# Substitutions in a minibinder against a Tigriopus dihydrofolate reductase-like protein

The target was dihydrofolate reductase-like isoform X1 from Tigriopus californicus.

Target sequence: MVPVHIIVAISENFGIGNSSLNGKLPWNLPSETKYYLKQSTRRQNEGTKACWIMGRNTFEQQFSHNQPFSILAGKESPPVVKIVLSTSWSTIPSRFDNVSDVKLARNWTQVIDLVNSLCGQIEEAWNIGGPLVYTEQIKDIMENRKRYENSRLYVTKISASFPCDLFFPRIDFKSMCELPHENGNEIMEESEIQFTYHVFELQHVKLTSEETSTSSRFLHDLN

Starting binder sequence: MEEELRRILENFEDLEELYEQLIDLLARSSKSEIEELERIAEEYLRANARSSSHDSPDFNNVIWVILFAFDEPWLDEILRRRRQ

Predicted structure:
Amino acid sequence: MVPVHIIVAISENFGIGNSSLNGKLPWNLPSETKYYLKQSTRRQNEGTKACWIMGRNTFEQQFSHNQPFSILAGKESPPVVKIVLSTSWSTIPSRFDNVSDVKLARNWTQVIDLVNSLCGQIEEAWNIGGPLVYTEQIKDIMENRKRYENSRLYVTKISASFPCDLFFPRIDFKSMCELPHENGNEIMEESEIQFTYHVFELQHVKLTSEETSTSSRFLHDLN
Amino acid sequence: MEEELRRILENFEDLEELYEQLIDLLARSSKSEIEELERIAEEYLRANARSSSHDSPDFNNVIWVILFAFDEPWLDEILRRRRQ
Repeated sequence: MVPVHIIVAISENFGIGNSSLNGKLPWNLPSETKYYLKQSTRRQNEGTKACWIMGRNTFEQQFSHNQPFSILAGKESPPVVKIVLSTSWSTIPSRFDNVSDVKLARNWTQVIDLVNSLCGQIEEAWNIGGPLVYTEQIKDIMENRKRYENSRLYVTKISASFPCDLFFPRIDFKSMCELPHENGNEIMEESEIQFTYHVFELQHVKLTSEETSTSSRFLHDLN
Repeated sequence: MEEELRRILENFEDLEELYEQLIDLLARSSKSEIEELERIAEEYLRANARSSSHDSPDFNNVIWVILFAFDEPWLDEILRRRRQ
């Protein structure tokens, strides 16, 4: 079973992005960005590729014309398989034909089937978001915990607020098992912003709150 | 090598030029030189980055291009192809 990790950097109150930035991070923390890139592209064997799982919006933002990864993809194909989760696409649009190793999945079951079909070509897969894709994996973990016994949650906790309108799903970090990590517990500081790196077992993650009833919201609005 | 890196970082017109000039420089560099060039590039990034992307949104892309050019799994493959 190929492990499927989550990697994310979160600000205070779980912020991960701002839709007005068109795919740019809310922060400029070069050391954190380097860490994020090194984790999500790591491989032990020269003959394997890294694997990124992302939503349609993330894919469009990162691989559209004049974005950094589109420039890189158009030169000498990076050794990264990209799995794009989308319910609205039946095929990858032709404007992305210059991007190699792109695969389309319509639901999380198809993401997992693709990851397993790549066994021997990839060593592990990395969920790089956004919010809906993180949520879809966490829901699958809650229903299929044994599938994720070797999967990890990599979190950078940034001790600052940034203008964000995209958030990581609310999970209960206190109930999760934190693992030893080479850079763990060291307080990093860059541009007067402090941040720390954390790794958790992902198998027992769960959402802490979830609106499940439209009736409840309707009653609140009337009162 | 260091002076050429600084010239590249100070004079590029767009992200594609930045990337190509970085890779051309790295292809002519030894492993130990690449390690020093990476250190210098990271110092440049820290010196020029503002903590919020709303203050310098265009620099976010510069960070990604520079860091990706030095990312070992990608860099090793590019250099293998170029060294024939």

Nothing was measured experimentally; all structures and binding effects were computational predictions.

## Arg50Tyr/Arg81Asp

For Arg50Tyr/Arg81Asp, predicted binding was sharply down from the reference, the best design so far and here the starting binder. Binder Arg50 had made a backbone hydrogen bond to target Asn28, which tyrosine only grazed. Asp81 made no lasting contact, and the binder's neighbouring Arg82 lost its salt bridge to target Glu76, possibly because of the added negative charge.

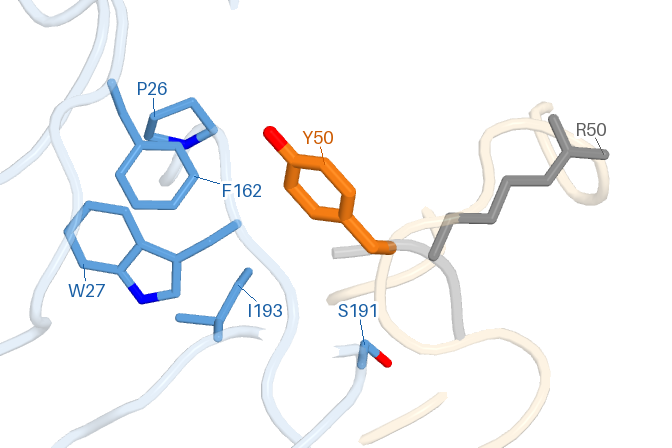
Arg50Tyr, with the old side chain gray, the new one orange, and target residues including Pro26, Trp27 and Ser191 blue. These views use one predicted model apiece and draw its polar contacts as dashes; only those that persist from model to model count as bonds in the text.

## Glu42Thr/Arg50His

The Glu42Thr/Arg50His variant showed much poorer predicted binding. Binder Glu42 had lain against target Lys34 in a salt bridge, whereas the short, neutral threonine held no contact. His50 rested on target Glu192 but lacked the backbone bond to Asn28. Either loss could have mattered.

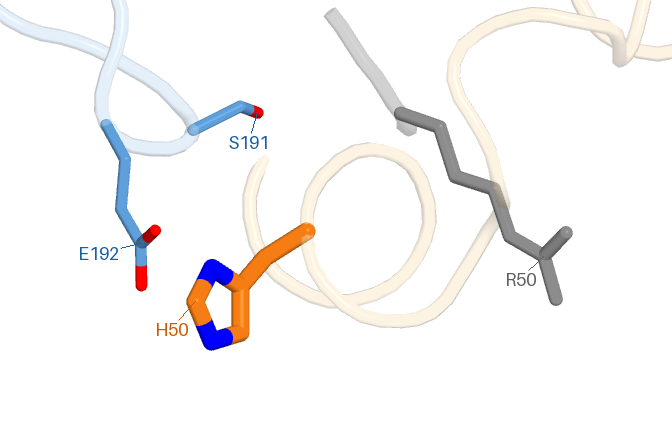
Arg50His near target Ser191 and Glu192, with the old binder superimposed on the new pose.

## Glu42Asp/Pro57Ala

In the model, Glu42Asp/Pro57Ala seemed to bind far less strongly than the reference. No reliable complex emerged to explain why. Aspartate kept the charge but may have been too short to reach target Lys34, while removing binder Pro57, which only brushed target Lys24, may have altered the start of its helix.

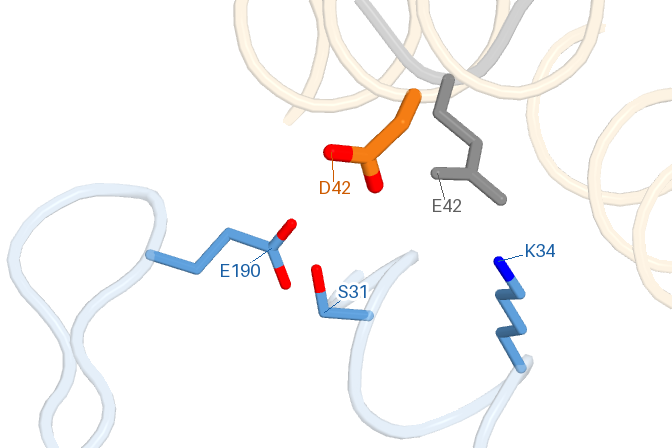
Glu42Asp placed on the earlier pose, near target Ser31, Lys34 and Glu190.

## Glu42Ser/Leu67Glu

Glu42Ser/Leu67Glu appeared to impair predicted binding severely. Serine gave up the salt bridge to target Lys34, and glutamate failed to reproduce leucine's nonpolar packing against target Thr33 and Lys34. The binder shifted, and its Leu15, Glu16 and Tyr19 left target Ile71 and Leu72.

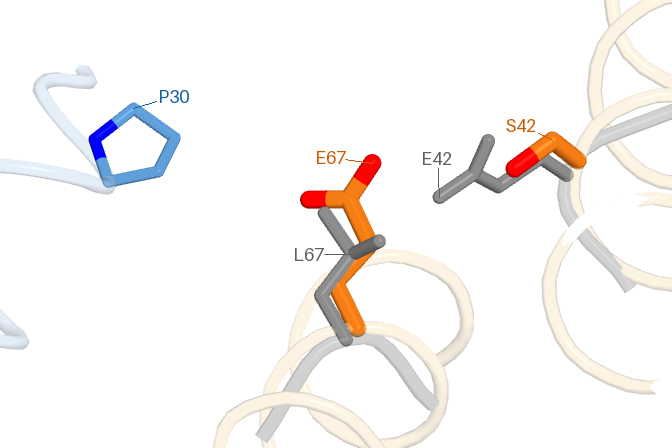
Glu42Ser/Leu67Glu with target Pro30, the old binder superimposed on the new pose.

## Glu38Asp/Leu67Lys

The prediction for Glu38Asp/Leu67Lys was a steep fall in binding. Binder Glu38 had formed a second salt bridge to target Lys34, the residue against which binder Leu67 also lay. The variant could not be placed with confidence, but shortening the acid and adding a positive charge beside that lysine were both plausible liabilities.

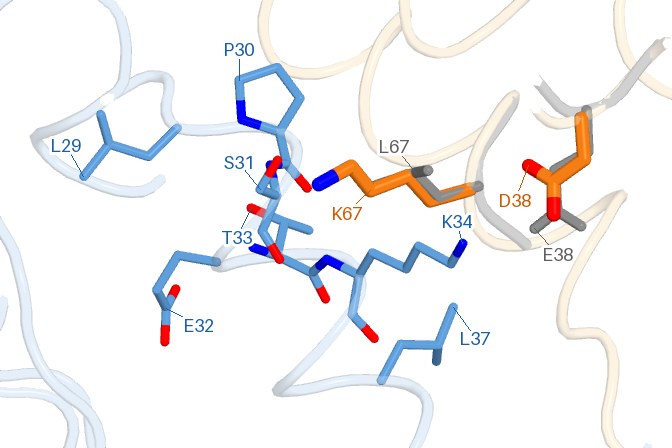
Glu38Asp/Leu67Lys placed on the earlier pose, near target Thr33, Lys34 and Leu37.

## Arg46Ile/Ala49Phe

The Arg46Ile/Ala49Phe variant showed far poorer computed binding. Binder Arg46 had touched target Glu190, and binder Ala49 had sat against target Pro30. With no dependable pose, the cause remained uncertain, although phenylalanine may have been too bulky for alanine's place.

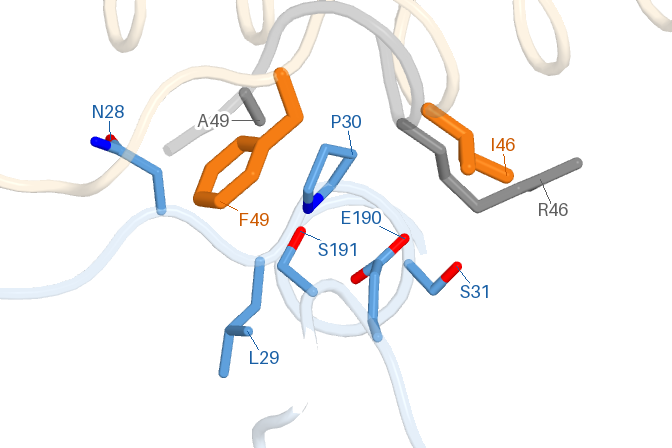
Arg46Ile/Ala49Phe near target Asn28, Pro30 and Glu190.

## Leu15Phe/Glu42Val

Leu15Phe/Glu42Val was predicted to bind much less strongly than the reference. Phenylalanine only skimmed target Ile71, where leucine had packed, and valine could not form a salt bridge with target Lys34. New bonds from binder Arg46 to target Ser31 and Glu190 apparently did not compensate.

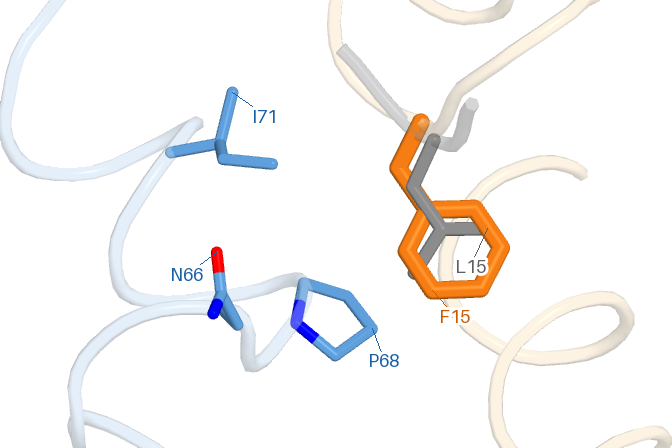
Leu15Phe near target Asn66, Pro68 and Ile71.

## Pro57His/Ile78Lys

Pro57His/Ile78Lys appeared to have little effect on predicted binding. Histidine lost proline's faint contact with target Lys24, and lysine exchanged isoleucine's packing against target Glu76 for a glancing touch on Ser77. Both positions therefore seemed peripheral, and neither substitution was kept.

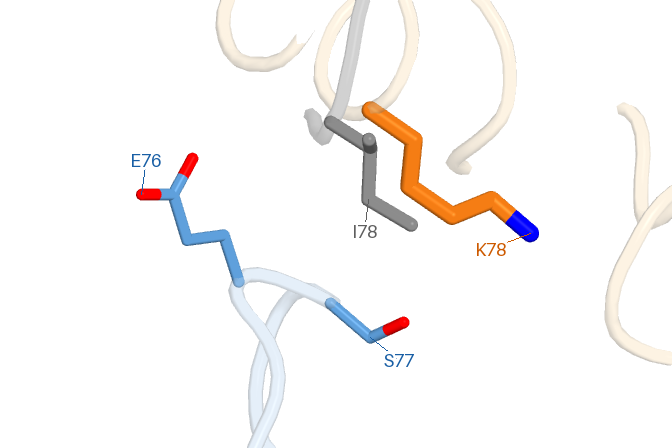
Ile78Lys near target Glu76 and Ser77.

## Asn60Gln/Leu67Phe

For Asn60Gln/Leu67Phe, predicted binding was up. Phenylalanine retained leucine's contacts with target Thr33 and Lys34 and also reached Pro30, whose ring offered a suitable nonpolar surface. Binder Asn60 had engaged target Lys24, Trp27 and Asn28, whereas Gln60 made only a backbone hydrogen bond to Asn28. Elsewhere, binder Arg46 gained bonds to target Ser31 and Glu190, while packing on target Ile71 and Leu72 by the binder's second helix lapsed. Neither substitution could be credited alone, and both passed into the new reference.

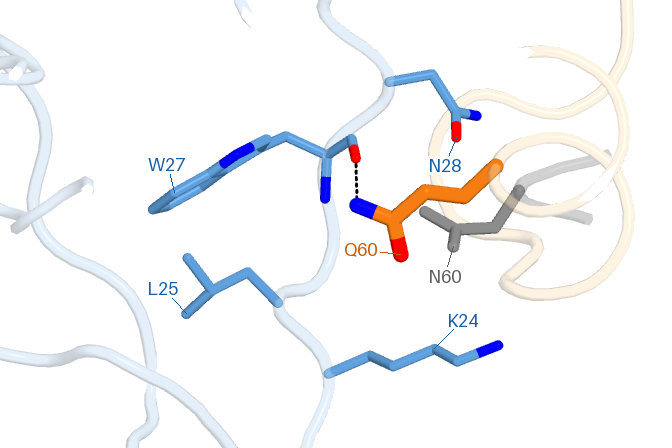
Asn60Gln near target Lys24, Leu25, Trp27 and Asn28.

## Ser53Tyr/Phe67Tyr

The Ser53Tyr/Phe67Tyr variant showed essentially unchanged predicted binding. Binder Ser53 had no persistent contact in the reference, whereas Tyr53 lay against target Pro26 and Pro163. Binder Tyr67 held target Pro30 and Lys34 but lost Thr33. Gains and losses may have cancelled, and the reference stood.

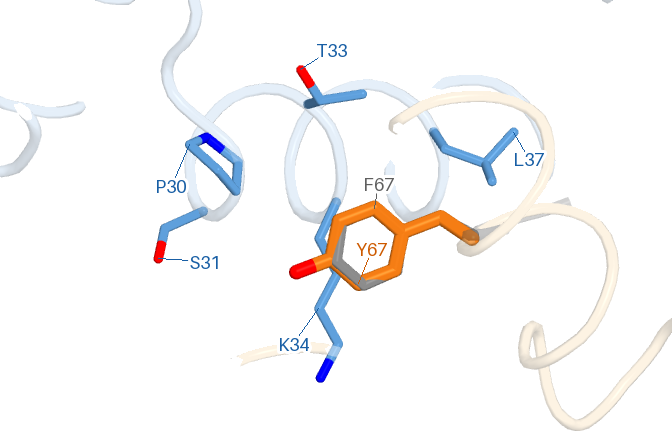
Phe67Tyr near target Pro30, Thr33 and Lys34.

## Glu42Arg/Leu45Phe

In the model, Glu42Arg/Leu45Phe seemed to bind far more weakly than the reference. No trustworthy pose was found. Arginine probably turned attraction to target Lys34 into repulsion, and phenylalanine may have crowded target Pro30, where leucine had fitted.

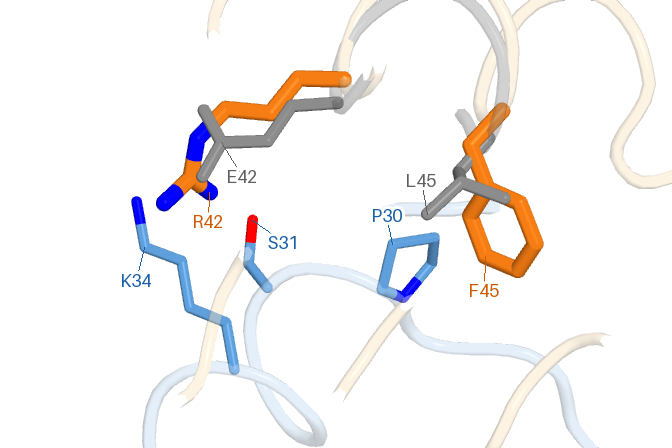
Glu42Arg/Leu45Phe placed on the earlier pose, near target Pro30, Ser31 and Lys34.

## Phe68Asp/Trp74Phe

Phe68Asp/Trp74Phe appeared to weaken computed binding greatly. Binder Phe68 had occupied a hydrophobic patch including target Leu37, Phe69 and Leu72. Binder Trp74 had covered target Pro78 and Pro79 and hydrogen-bonded to the backbone of Thr41. The variant's placement was uncertain, but burying aspartate would be costly, and phenylalanine lacked tryptophan's ring hydrogen-bond donor.

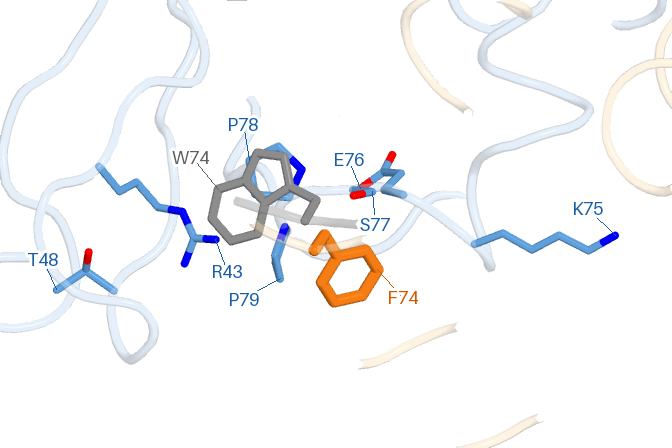
Trp74Phe near target Arg43, Pro78 and Pro79.

## Arg46Lys/Phe67Met

For Arg46Lys/Phe67Met, predicted binding was about flat. Lysine, also long and positive, reproduced arginine's contacts with target Pro30, Ser31 and Glu190. Methionine lost target Pro30 but still lay against Thr33 and Lys34. The similar chemistry probably explained the tolerance, and the reference was retained.

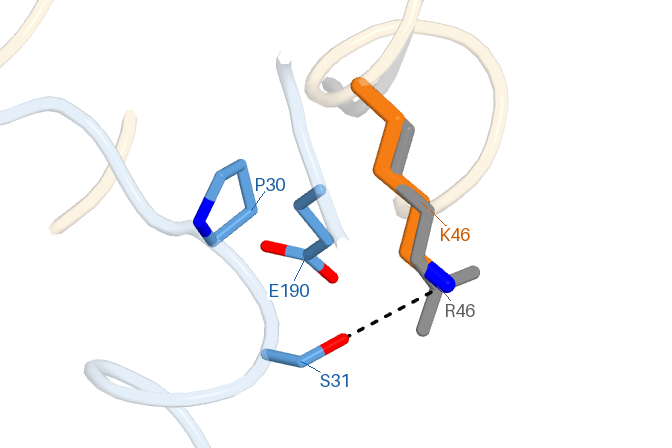
Arg46Lys near target Pro30, Ser31 and Glu190.

## Arg50Ser/Trp74Gln

The Arg50Ser/Trp74Gln variant showed poorer predicted binding. Serine preserved arginine's contact with target Ser191. Glutamine kept only target Pro78 from tryptophan's broad footprint, which had included Thr41, Arg43, Lys49 and Pro79, so removal of the large ring was the likelier cause.

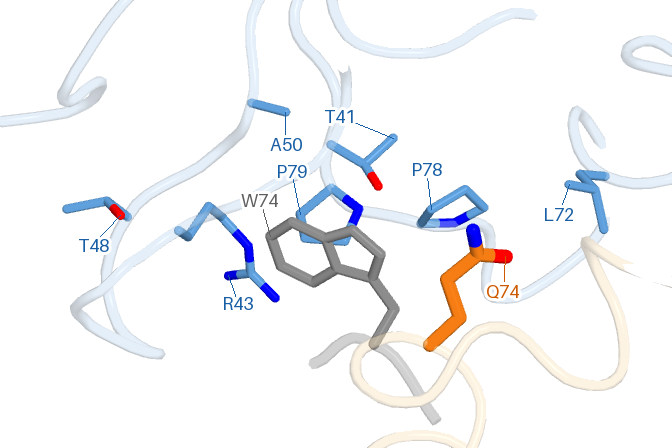
Trp74Gln near target Thr41, Arg43, Pro78 and Pro79.

## Leu45Trp/Arg80His

Leu45Trp/Arg80His was predicted to bind far less strongly than the reference. Tryptophan kept leucine's contact with target Pro30 and added Lys34, while histidine lost arginine's salt bridge to target Glu46. That loss, or strain from the bulky ring, may have outweighed the added packing.

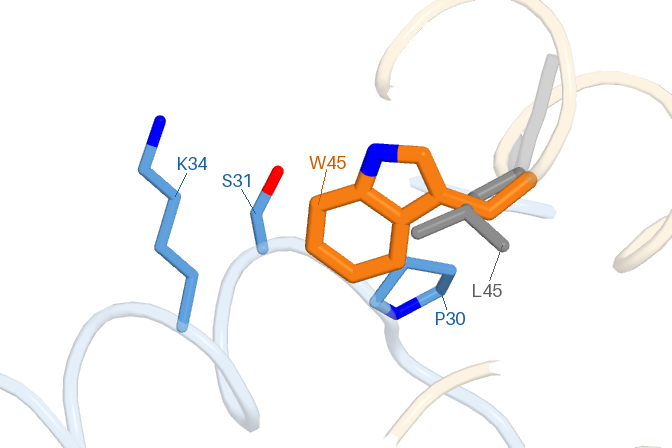
Leu45Trp near target Pro30, Ser31 and Lys34.

## Phe67Leu/Glu72Val

Phe67Leu/Glu72Val appeared to improve predicted binding. The restored leucine touched target Thr33 and Lys34 but not Pro30. Valine just reached target Leu37, whereas binder Glu72 had lacked a stable partner. Farther away, binder Leu15 regained target Ile71 and binder Glu16 formed a salt bridge with target Lys75, although binder Arg46 lost its bonds to target Ser31 and Glu190. The local contacts did not explain the gain. Both substitutions were kept.

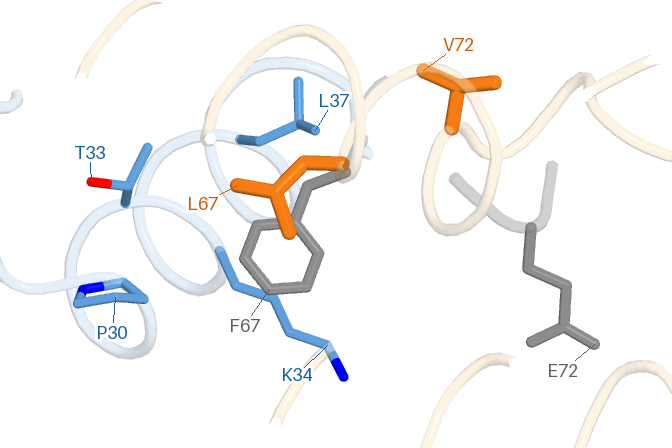
Phe67Leu/Glu72Val near target Pro30, Thr33, Lys34 and Leu37.

## The Asn60Gln/Glu72Val design

This last variant was the best overall, with a confidently modelled interface and better predicted binding than the start. Because position 67 had returned to leucine, its net change was Asn60Gln/Glu72Val.

Final binder sequence: MEEELRRILENFEDLEELYEQLIDLLARSSKSEIEELERIAEEYLRANARSSSHDSPDFQNVIWVILFAFDVPWLDEILRRRRQ

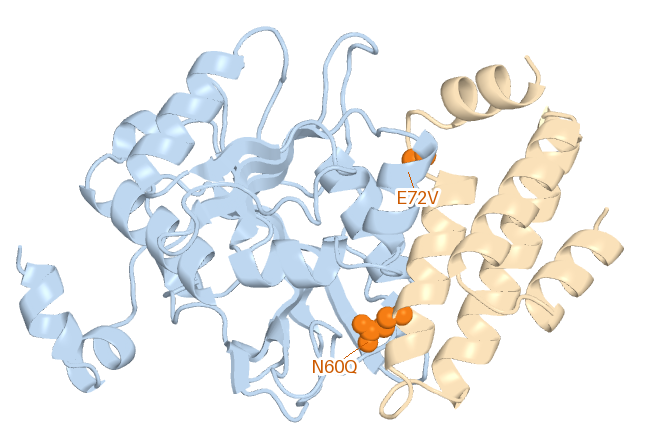
The final complex, with the target pale blue, the binder pale orange, and the Asn60Gln/Glu72Val side chains as orange spheres.

Since substitutions always came in pairs, preferences at single positions remained inferences. The predictions favored a hydrophobic binder face of Ile63, Trp64, Val65, Leu67 and Phe68 against target Pro30, Thr33, Leu37, Pro68, Phe69 and Leu72, although binder positions 63 to 65 were never varied. Position 67 accommodated leucine, phenylalanine, methionine or tyrosine. Beside this face, the models favored a broad tryptophan at binder position 74, over target Pro78 and Pro79, and an amide at 60, where the final glutamine hydrogen-bonded to target Asn28 and the backbones of Leu25 and Trp27.

The predictions also favored glutamates at binder positions 38 and 42, paired with target Lys34; every variant that replaced Glu42 fared far worse, even with aspartate. They supported keeping a positive side chain at binder position 46 and arginine at 50, and more tentatively at 80 and 81. They disfavored charges at binder positions 67 and 68, smaller side chains at 74, and bulky aromatics in place of Leu45 or Ala49 against target Pro30.